# Designing a minibinder against an HxlR-type protein

The target is an HTH hxlR-type domain-containing protein from Actinomycetes.

Target sequence: MDEDQHSCVELLADCRLRAATELFTHTWDPVVLAGLRTGPRRRSELLAAVGGLSDKVLTETLHRLLANGLVRRERHRAAPPRVEYALSALGQSLVDGPMRELARWTLAHGEELLEAQERAAEG

Starting binder sequence: SPDEAYEDELERFRSMAEALTLLLPDKADRERMFQLVDRKLRRFGRRARSGRQRRALRRVVRFFAAARRELVFN

This is the structural model for those sequences.
């Protein structure tokens, strides 16, 4: 039991083999990744771009994404010194590949999906 | 608590919907995504059972109204 719960790789493609229904458990990872799609951002710019995140939540999310190798830090020697966050090459491939395809799929099937959910809720 | 469960579900929805919208480069596609978001938010409204839940929903509705202005209409 315990080993099965801890074997899932958190990358979306790797989790397709798990059969677990809700393994996408990191609430804010997708929106922070999406907020970096177009290029590097300072922390304050990222906080403004993704909207609705507390400073604490953004800090926690960035630490996780840095540890997972999906985001990298760039330090710039300016006055004052500036740090920017950017997608790594792996992060960019995740965002431009499977995440963008999910967005396109949702557009293509979103009304159908909502109708199915409404029928199931009614019962 | 029922209020916390409702708010958590709403928060997860808001985060994912925002992410998917940001990943669509075309303004027309973003506009279509906001229409789907509106439909889901109306369902959240029909499910609301307390003033706290309704206040949480109103904040998310306002968030998406502002986001739509920024991402579609600039």
């Amino acid at each position: 039991m315990d080993e099965d719960q801890h074997s899932c790789v958190e990358l979306l493609a790797d989790c397709r083999l798990r059969a677990a229904t809700e393994l996408f458990t990191h609430t804010w990872d997708p929106v922070v990744l999406a907020g970096l799609r177009t290029g590097p951002r300072r922390r304050s710019e990222l906080l403004a771009a993704v909207g609705g995140l507390s400073d604490k939540v953004l800090t926690e999310t960035l630490h996780r994404l840095l540890a997972n190798g999906l985001v990298r830090r760039e330090r710039h020697r300016a006055a004052p010194p500036r740090v920017e966050y950017a997608l790594s090459a792996l992060g960019q491939s995740l965002v431009d590949g499977p995440m963008r395809e999910l967005a396109r799929w949702t557009l293509a099937h979103g009304e159908e999906l909502l109708e199915a959910q409404e029928r199931a809720a009614e019962g | 608590s029922p209020d916390e469960a409702y708010e958590d579900e709403l928060e997860r929805f808001r985060s994912m919907a925002e992410a998917l919208t940001l990943l669509l480069p075309d303004k027309a596609d973003r506009e279509r995504m906001f229409q789907l978001v509106d439909r889901k938010l109306r369902r959240f409204g029909r499910r609301a059972r307390s003033g706290r839940q309704r206040r949480a929903l109103r904040r998310v509705v306002r968030f998406f109204a502002a986001a739509r202005r920024e991402l579609v209409f600039n």

All structures and binding effects described here are computed predictions, not measurements.

## 1. S15R

Problem: Ser15, in the binder's first helix, lies against target Thr27 and Trp28. What does the much longer side chain of S15R do?

Solution: The design scores below the parent sequence, so serine stays. Arg15 still touches both residues and hydrogen-bonds to Thr27, but serine's bond to that residue's backbone is gone. Binder Glu11 also loses target Trp28, and binder Met16 loses target Phe24 and Pro30, suggesting that the bulk disturbs neighboring packing.

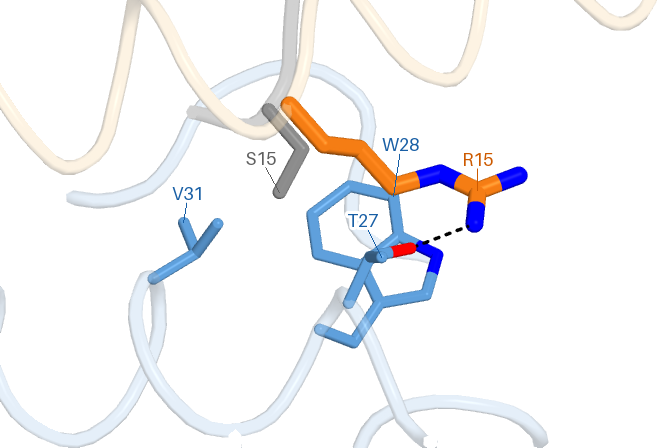
S15R beside target Thr27, Trp28 and Val31, with the old side chain gray, the new one orange and target residues blue. In every panel, a dashed line is a polar contact in that particular model; only those that persist from model to model count as bonds in the text.

## 2. R32V

Problem: In the binder's second helix, Arg32 rests on target Leu107. How does the short, nonpolar replacement R32V compare?

Solution: Predicted affinity is about the same, and the mutation is not kept. Valine also packs against Leu107. Elsewhere, binder Leu36 loses Leu107, while binder Arg12 gains a hydrogen bond to the backbone of target Thr25.

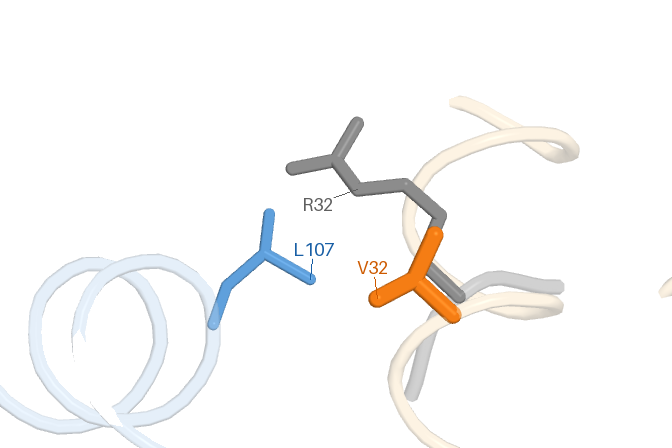
R32V next to target Leu107.

## 3. R14E

Problem: Binder Arg14, in the first helix, hydrogen-bonds to the backbone of the target loop at Gly51 and Gly52. What follows when R14E reverses its charge?

Solution: The design scores level with the parent sequence, which stands. Glu14 gives up those bonds and arginine's packing on target Trp28 and Gly52. New contacts may compensate: binder Glu18 bonds to the Gly51 backbone, and binder Glu11 meets target Thr27.

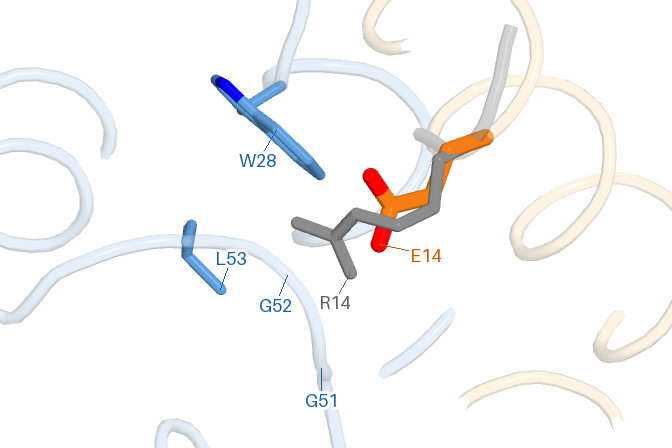
R14E with target Trp28, Gly51, Gly52 and Leu53.

## 4. R43Y

Problem: Arg43, in the binder's second helix, only grazes target Glu118 and Ala121. Does an aromatic ring, R43Y, make a difference?

Solution: The mutation is computed to be neutral and is left behind. Tyrosine settles against Ala121, and binder Glu11 picks up target Thr27, but this extra contact apparently adds little.

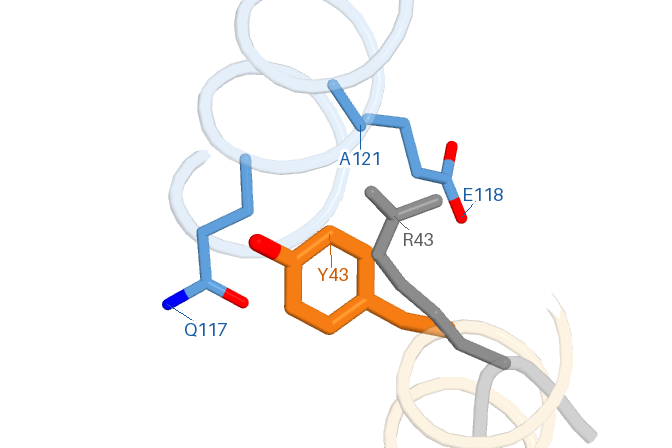
R43Y near target Gln117, Glu118 and Ala121.

## 5. L23V

Problem: Leu23 ends the binder's first helix and touches target Ala34 and Met99. What happens when L23V shortens it?

Solution: Predicted affinity increases, and this design becomes the parent sequence. Val23 keeps both contacts, adds target Val95 and Arg100, and hydrogen-bonds to Arg100 through its own backbone. Binder Pro25 now reaches Arg100 too, and binder Met33 reaches target Ala103. A smaller hydrophobic side chain probably lets this end of the helix sit closer to the target.

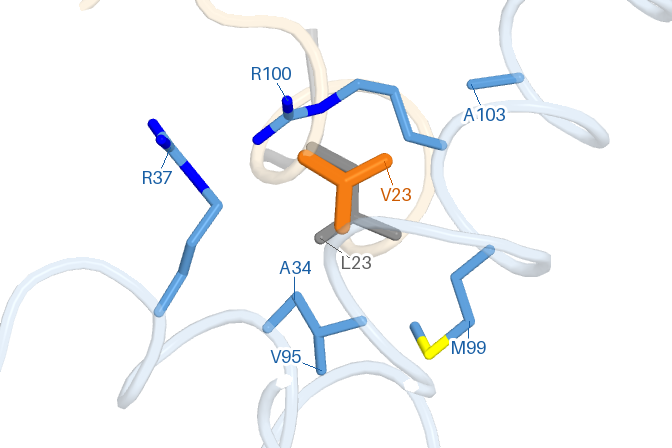
L23V among target Ala34, Val95, Met99 and Arg100.

## 6. R43M

Problem: With Val23 in place, binder Arg43 only skims target Gln117, Glu118 and Ala121. How does R43M fare?

Solution: The modelled interaction gets stronger, and Met43 is carried forward. Methionine packs against Gln117 and Glu118. Even polar residues have nonpolar carbons in their side chains, and a flexible, uncharged partner may lie along these more easily than arginine or a rigid tyrosine ring.

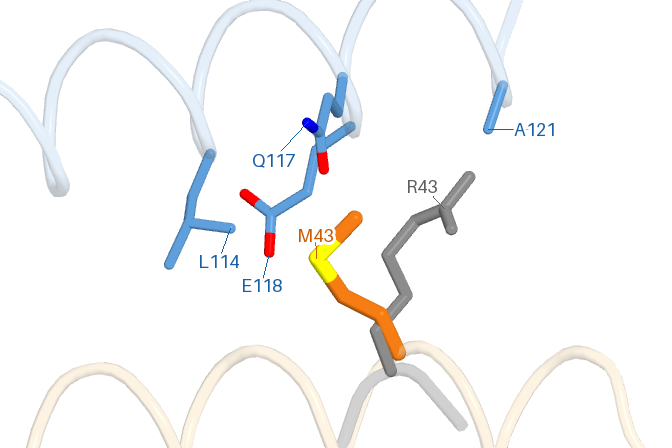
R43M alongside target Leu114, Gln117, Glu118 and Ala121.

## 7. S15A

Problem: Binder Ser15 hydrogen-bonds to the backbone of target Thr27. What is the effect of removing its hydroxyl with S15A?

Solution: The design is equivalent by the score, and serine is retained. The bond disappears, as does the contact between binder Met16 and target Pro30, but alanine still fits against target Thr27 and Trp28. Taken with S15R, this suggests that small size matters more here than the hydrogen bond.

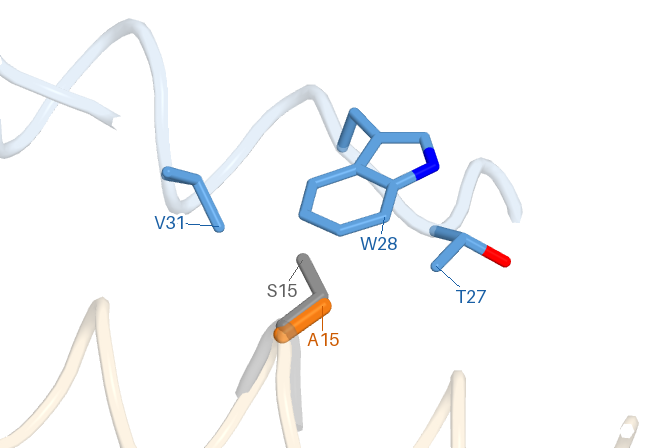
S15A facing target Thr27, Trp28 and Val31.

## 8. A19T and L22T

Problem: In the binder's first helix, Ala19 sits on target Pro30 and Val31, and Leu22 on target Ala34. What do A19T and L22T do together?

Solution: The pair is computed to be unfavorable and is dropped. Thr19 keeps Pro30 but trades packing on Val31 for a hydrogen bond to its backbone, and binder Met16 loses Pro30. Thr22 preserves both the Ala34 contact and the bond from its own backbone to target Arg37. Polar, branched side chains may suit this nonpolar patch poorly, though neither mutation can be blamed alone.

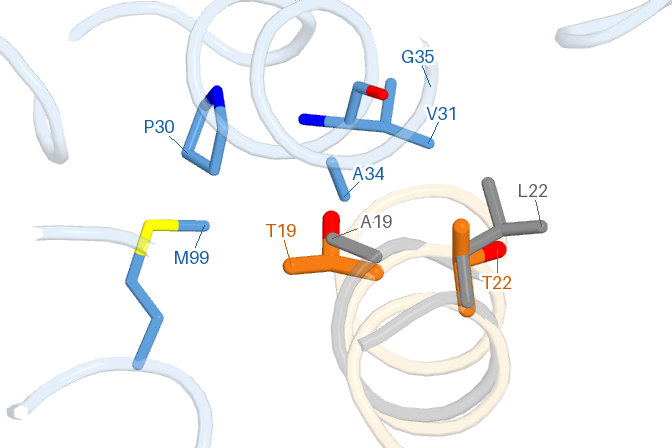
A19T and L22T with target Pro30, Val31, Ala34, Gly35 and Met99.

## 9. S15A and M43Q

Problem: This design pairs S15A in the binder's first helix with M43Q in the second. Where does it rank?

Solution: It scores about even with the parent sequence, and neither mutation is adopted. Ala15 shows the same contact changes as before. Gln43 loses packing on target Gln117 but keeps target Glu118 and hydrogen-bonds to it. Since S15A alone is neutral, glutamine, also flexible and uncharged, seems able to stand in for methionine.

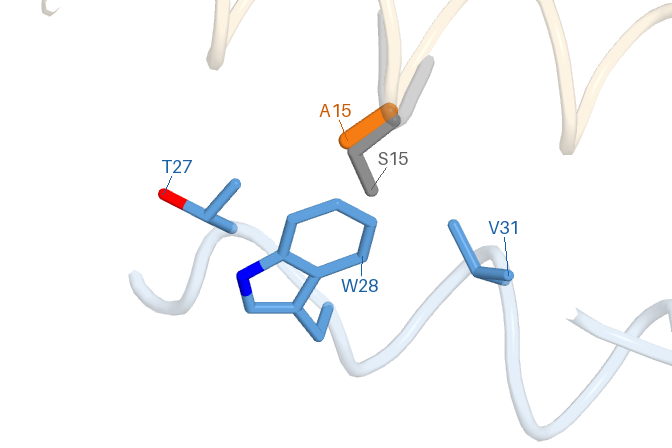
S15A near target Thr27, Trp28 and Val31.

## 10. A19I

Problem: A19I gives the binder a larger hydrophobic side chain opposite target Pro30 and Val31. How does the interface respond?

Solution: Predicted affinity decreases, so alanine remains. Ile19 touches the same two residues, but binder Ser15 loses its hydrogen bond and its packing at target Thr27 and Trp28. A new bond from binder Glu18 to the backbone of target Gly51 does not make up the difference. Isoleucine plausibly props the neighboring helical turn away from the target.

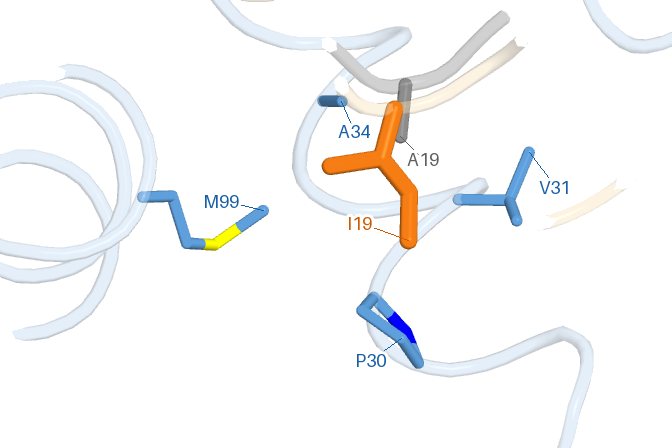
A19I against target Pro30, Val31, Ala34 and Met99.

## 11. R32K

Problem: In the current parent sequence, binder Arg32 both touches target Leu107 and hydrogen-bonds to its backbone. What comes of R32K, which conserves the charge?

Solution: The modelled interaction is essentially unchanged, and arginine stays. Lysine loses the bond and hardly reaches Leu107. As with R32V, the position appears tolerant.

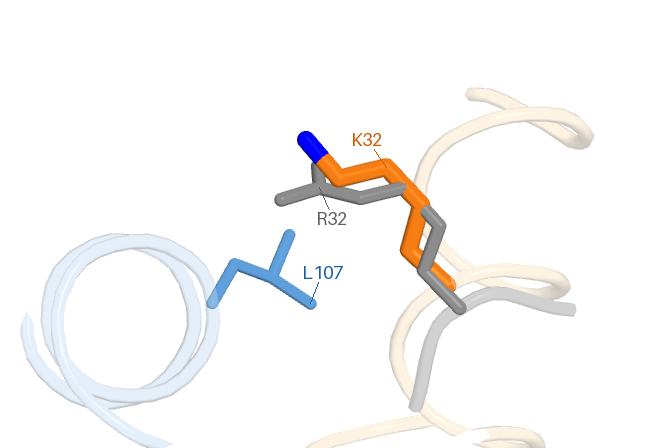
R32K beside target Leu107.

## 12. R14Q and E18K

Problem: In the binder's first helix, R14Q removes a positive charge and E18K turns a negative one positive. What is their joint effect?

Solution: The design is superior by the score, and both mutations enter the parent sequence. Gln14 only brushes target Trp28 and loses arginine's bond to the backbone of target Gly51. Lys18 keeps target Val31 and replaces packing on target Val50 with hydrogen bonds to the backbones of Ala49 and Val50. Carbonyls near a helix end are natural partners for lysine, which may help.

Binder Glu11 also gains packing on target Thr27 and a hydrogen bond to Trp28, and binder Phe63 reaches target Gly52, while binder Leu20 loses target Thr106. The credit belongs to the pair, since neither mutation is tested alone.

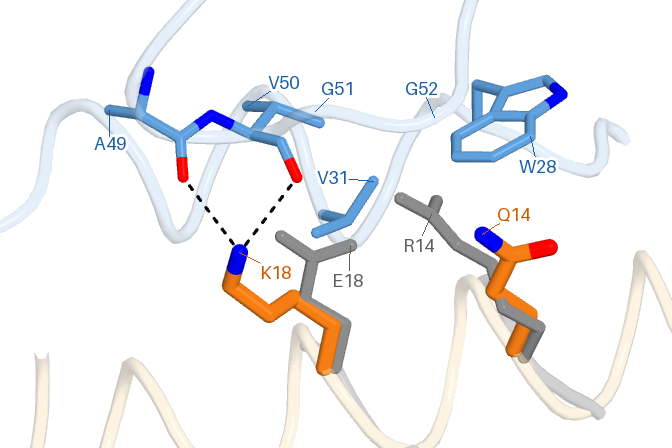
R14Q and E18K with target Trp28, Val31, Ala49, Val50, Gly51 and Gly52.

## 13. L20K

Problem: Leu20, in the binder's first helix, lies on target Leu102 and Ala103. What happens when L20K puts a charge there?

Solution: Predicted affinity holds steady, and leucine is kept. Lysine maintains both contacts, presumably through its hydrocarbon stem, and adds packing and a hydrogen bond with target Thr106. The cost of partly burying a charge may cancel those additions.

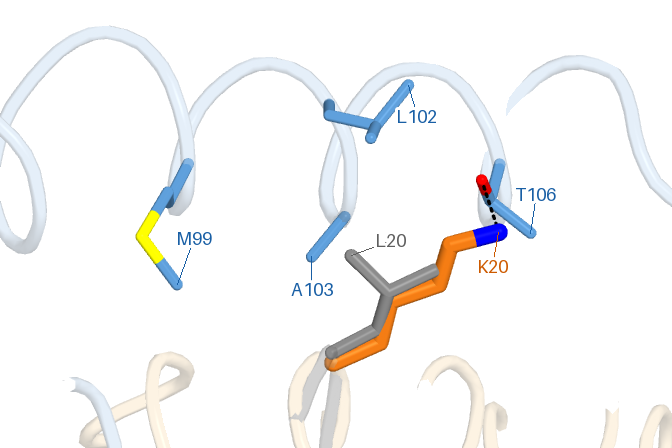
L20K near target Met99, Leu102, Ala103 and Thr106.

## 14. M33W

Problem: Met33, in the binder's second helix, spans target Ala103, Thr106 and Leu107. How does the broad ring of M33W compare?

Solution: The modelled interaction gets weaker, and the mutation is discarded. Tryptophan retains Thr106 and Leu107 but loses Ala103, and binder Leu36 loses Thr106. A flexible chain probably follows this helical surface better than a bulky ring.

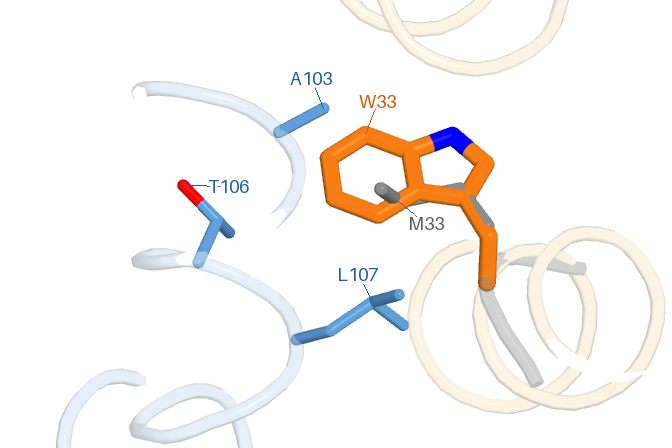
M33W opposite target Ala103, Thr106 and Leu107.

## 15. R39Y

Problem: Arg39, in the binder's second helix, forms salt bridges with target Glu111 and Glu118. What does R39Y change?

Solution: The design scores on a par with the parent sequence and is not taken forward. Both salt bridges go, but tyrosine hydrogen-bonds to Glu118 and preserves arginine's packing on target Leu114, which may be enough.

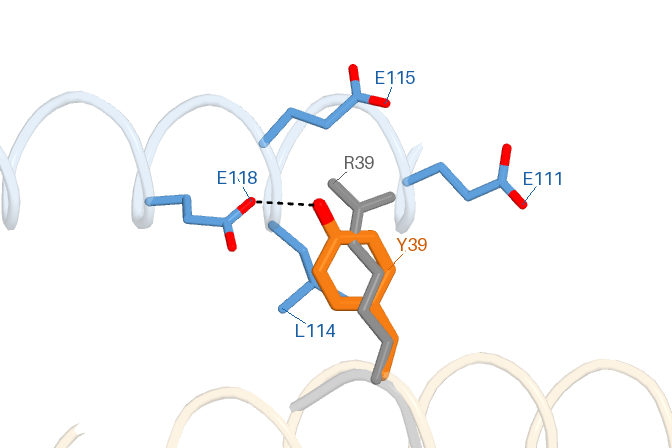
R39Y among target Glu111, Leu114, Glu115 and Glu118.

## 16. R39M

Problem: What if the same binder position becomes nonpolar, through R39M?

Solution: This mutation is also computed to be neutral, so Arg39 remains. Methionine lies against target Glu111 and Leu114 without polar bonds. All three side chains touch Leu114, suggesting that this packing matters more than the salt bridges, which often contribute little when exposed to water.

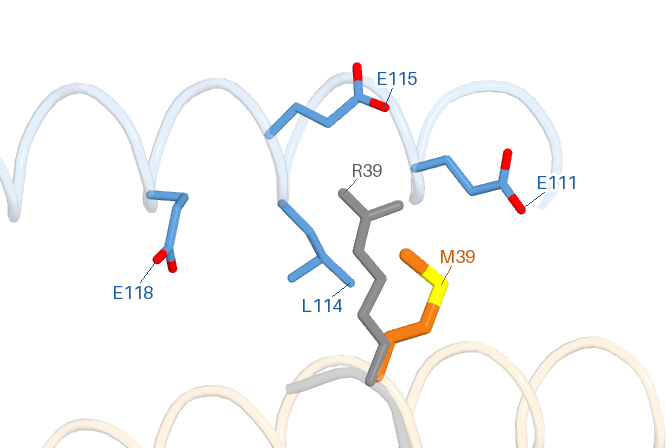
R39M with target Glu111, Leu114, Glu115 and Glu118.

## The resulting binder and what the target favors

The best sequence is that of design 12, which carries R14Q, E18K, L23V and R43M. It scores far above the starting binder, and its interface is predicted with confidence.

Final binder sequence: SPDEAYEDELERFQSMAKALTLVLPDKADRERMFQLVDRKLRMFGRRARSGRQRRALRRVVRFFAAARRELVFN

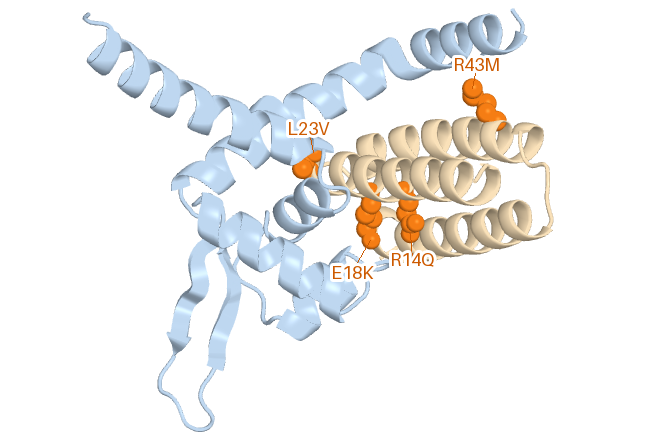
The whole final complex, with the target pale blue, the binder pale orange and side chains that differ from the start as orange spheres.

The predictions favor a binder whose first helix sits close to the target. That means small residues at binder positions 15 and 19, facing target Thr27, Trp28, Pro30 and Val31, and a compact hydrophobic valine at 23, against target Ala34, Val95, Met99 and Arg100. Binder Gln14 and Lys18 are favored as a pair, with lysine bonding to the target backbone at Ala49 and Val50.

The binder's second helix covers the target from Ala103 to Glu118, with Leu36 near the middle of that contact. Here the predictions favor methionine over tryptophan at 33, and a flexible, uncharged residue at 43, either methionine or apparently glutamine. Binder positions 20, 32 and 39 tolerate the replacements tried without benefiting from them.

The predictions argue against bulk at binder positions 15, 19 and 33, and against threonines at 19 and 22 together. Overall, they favor a close fit more consistently than an extra hydrogen bond or salt bridge.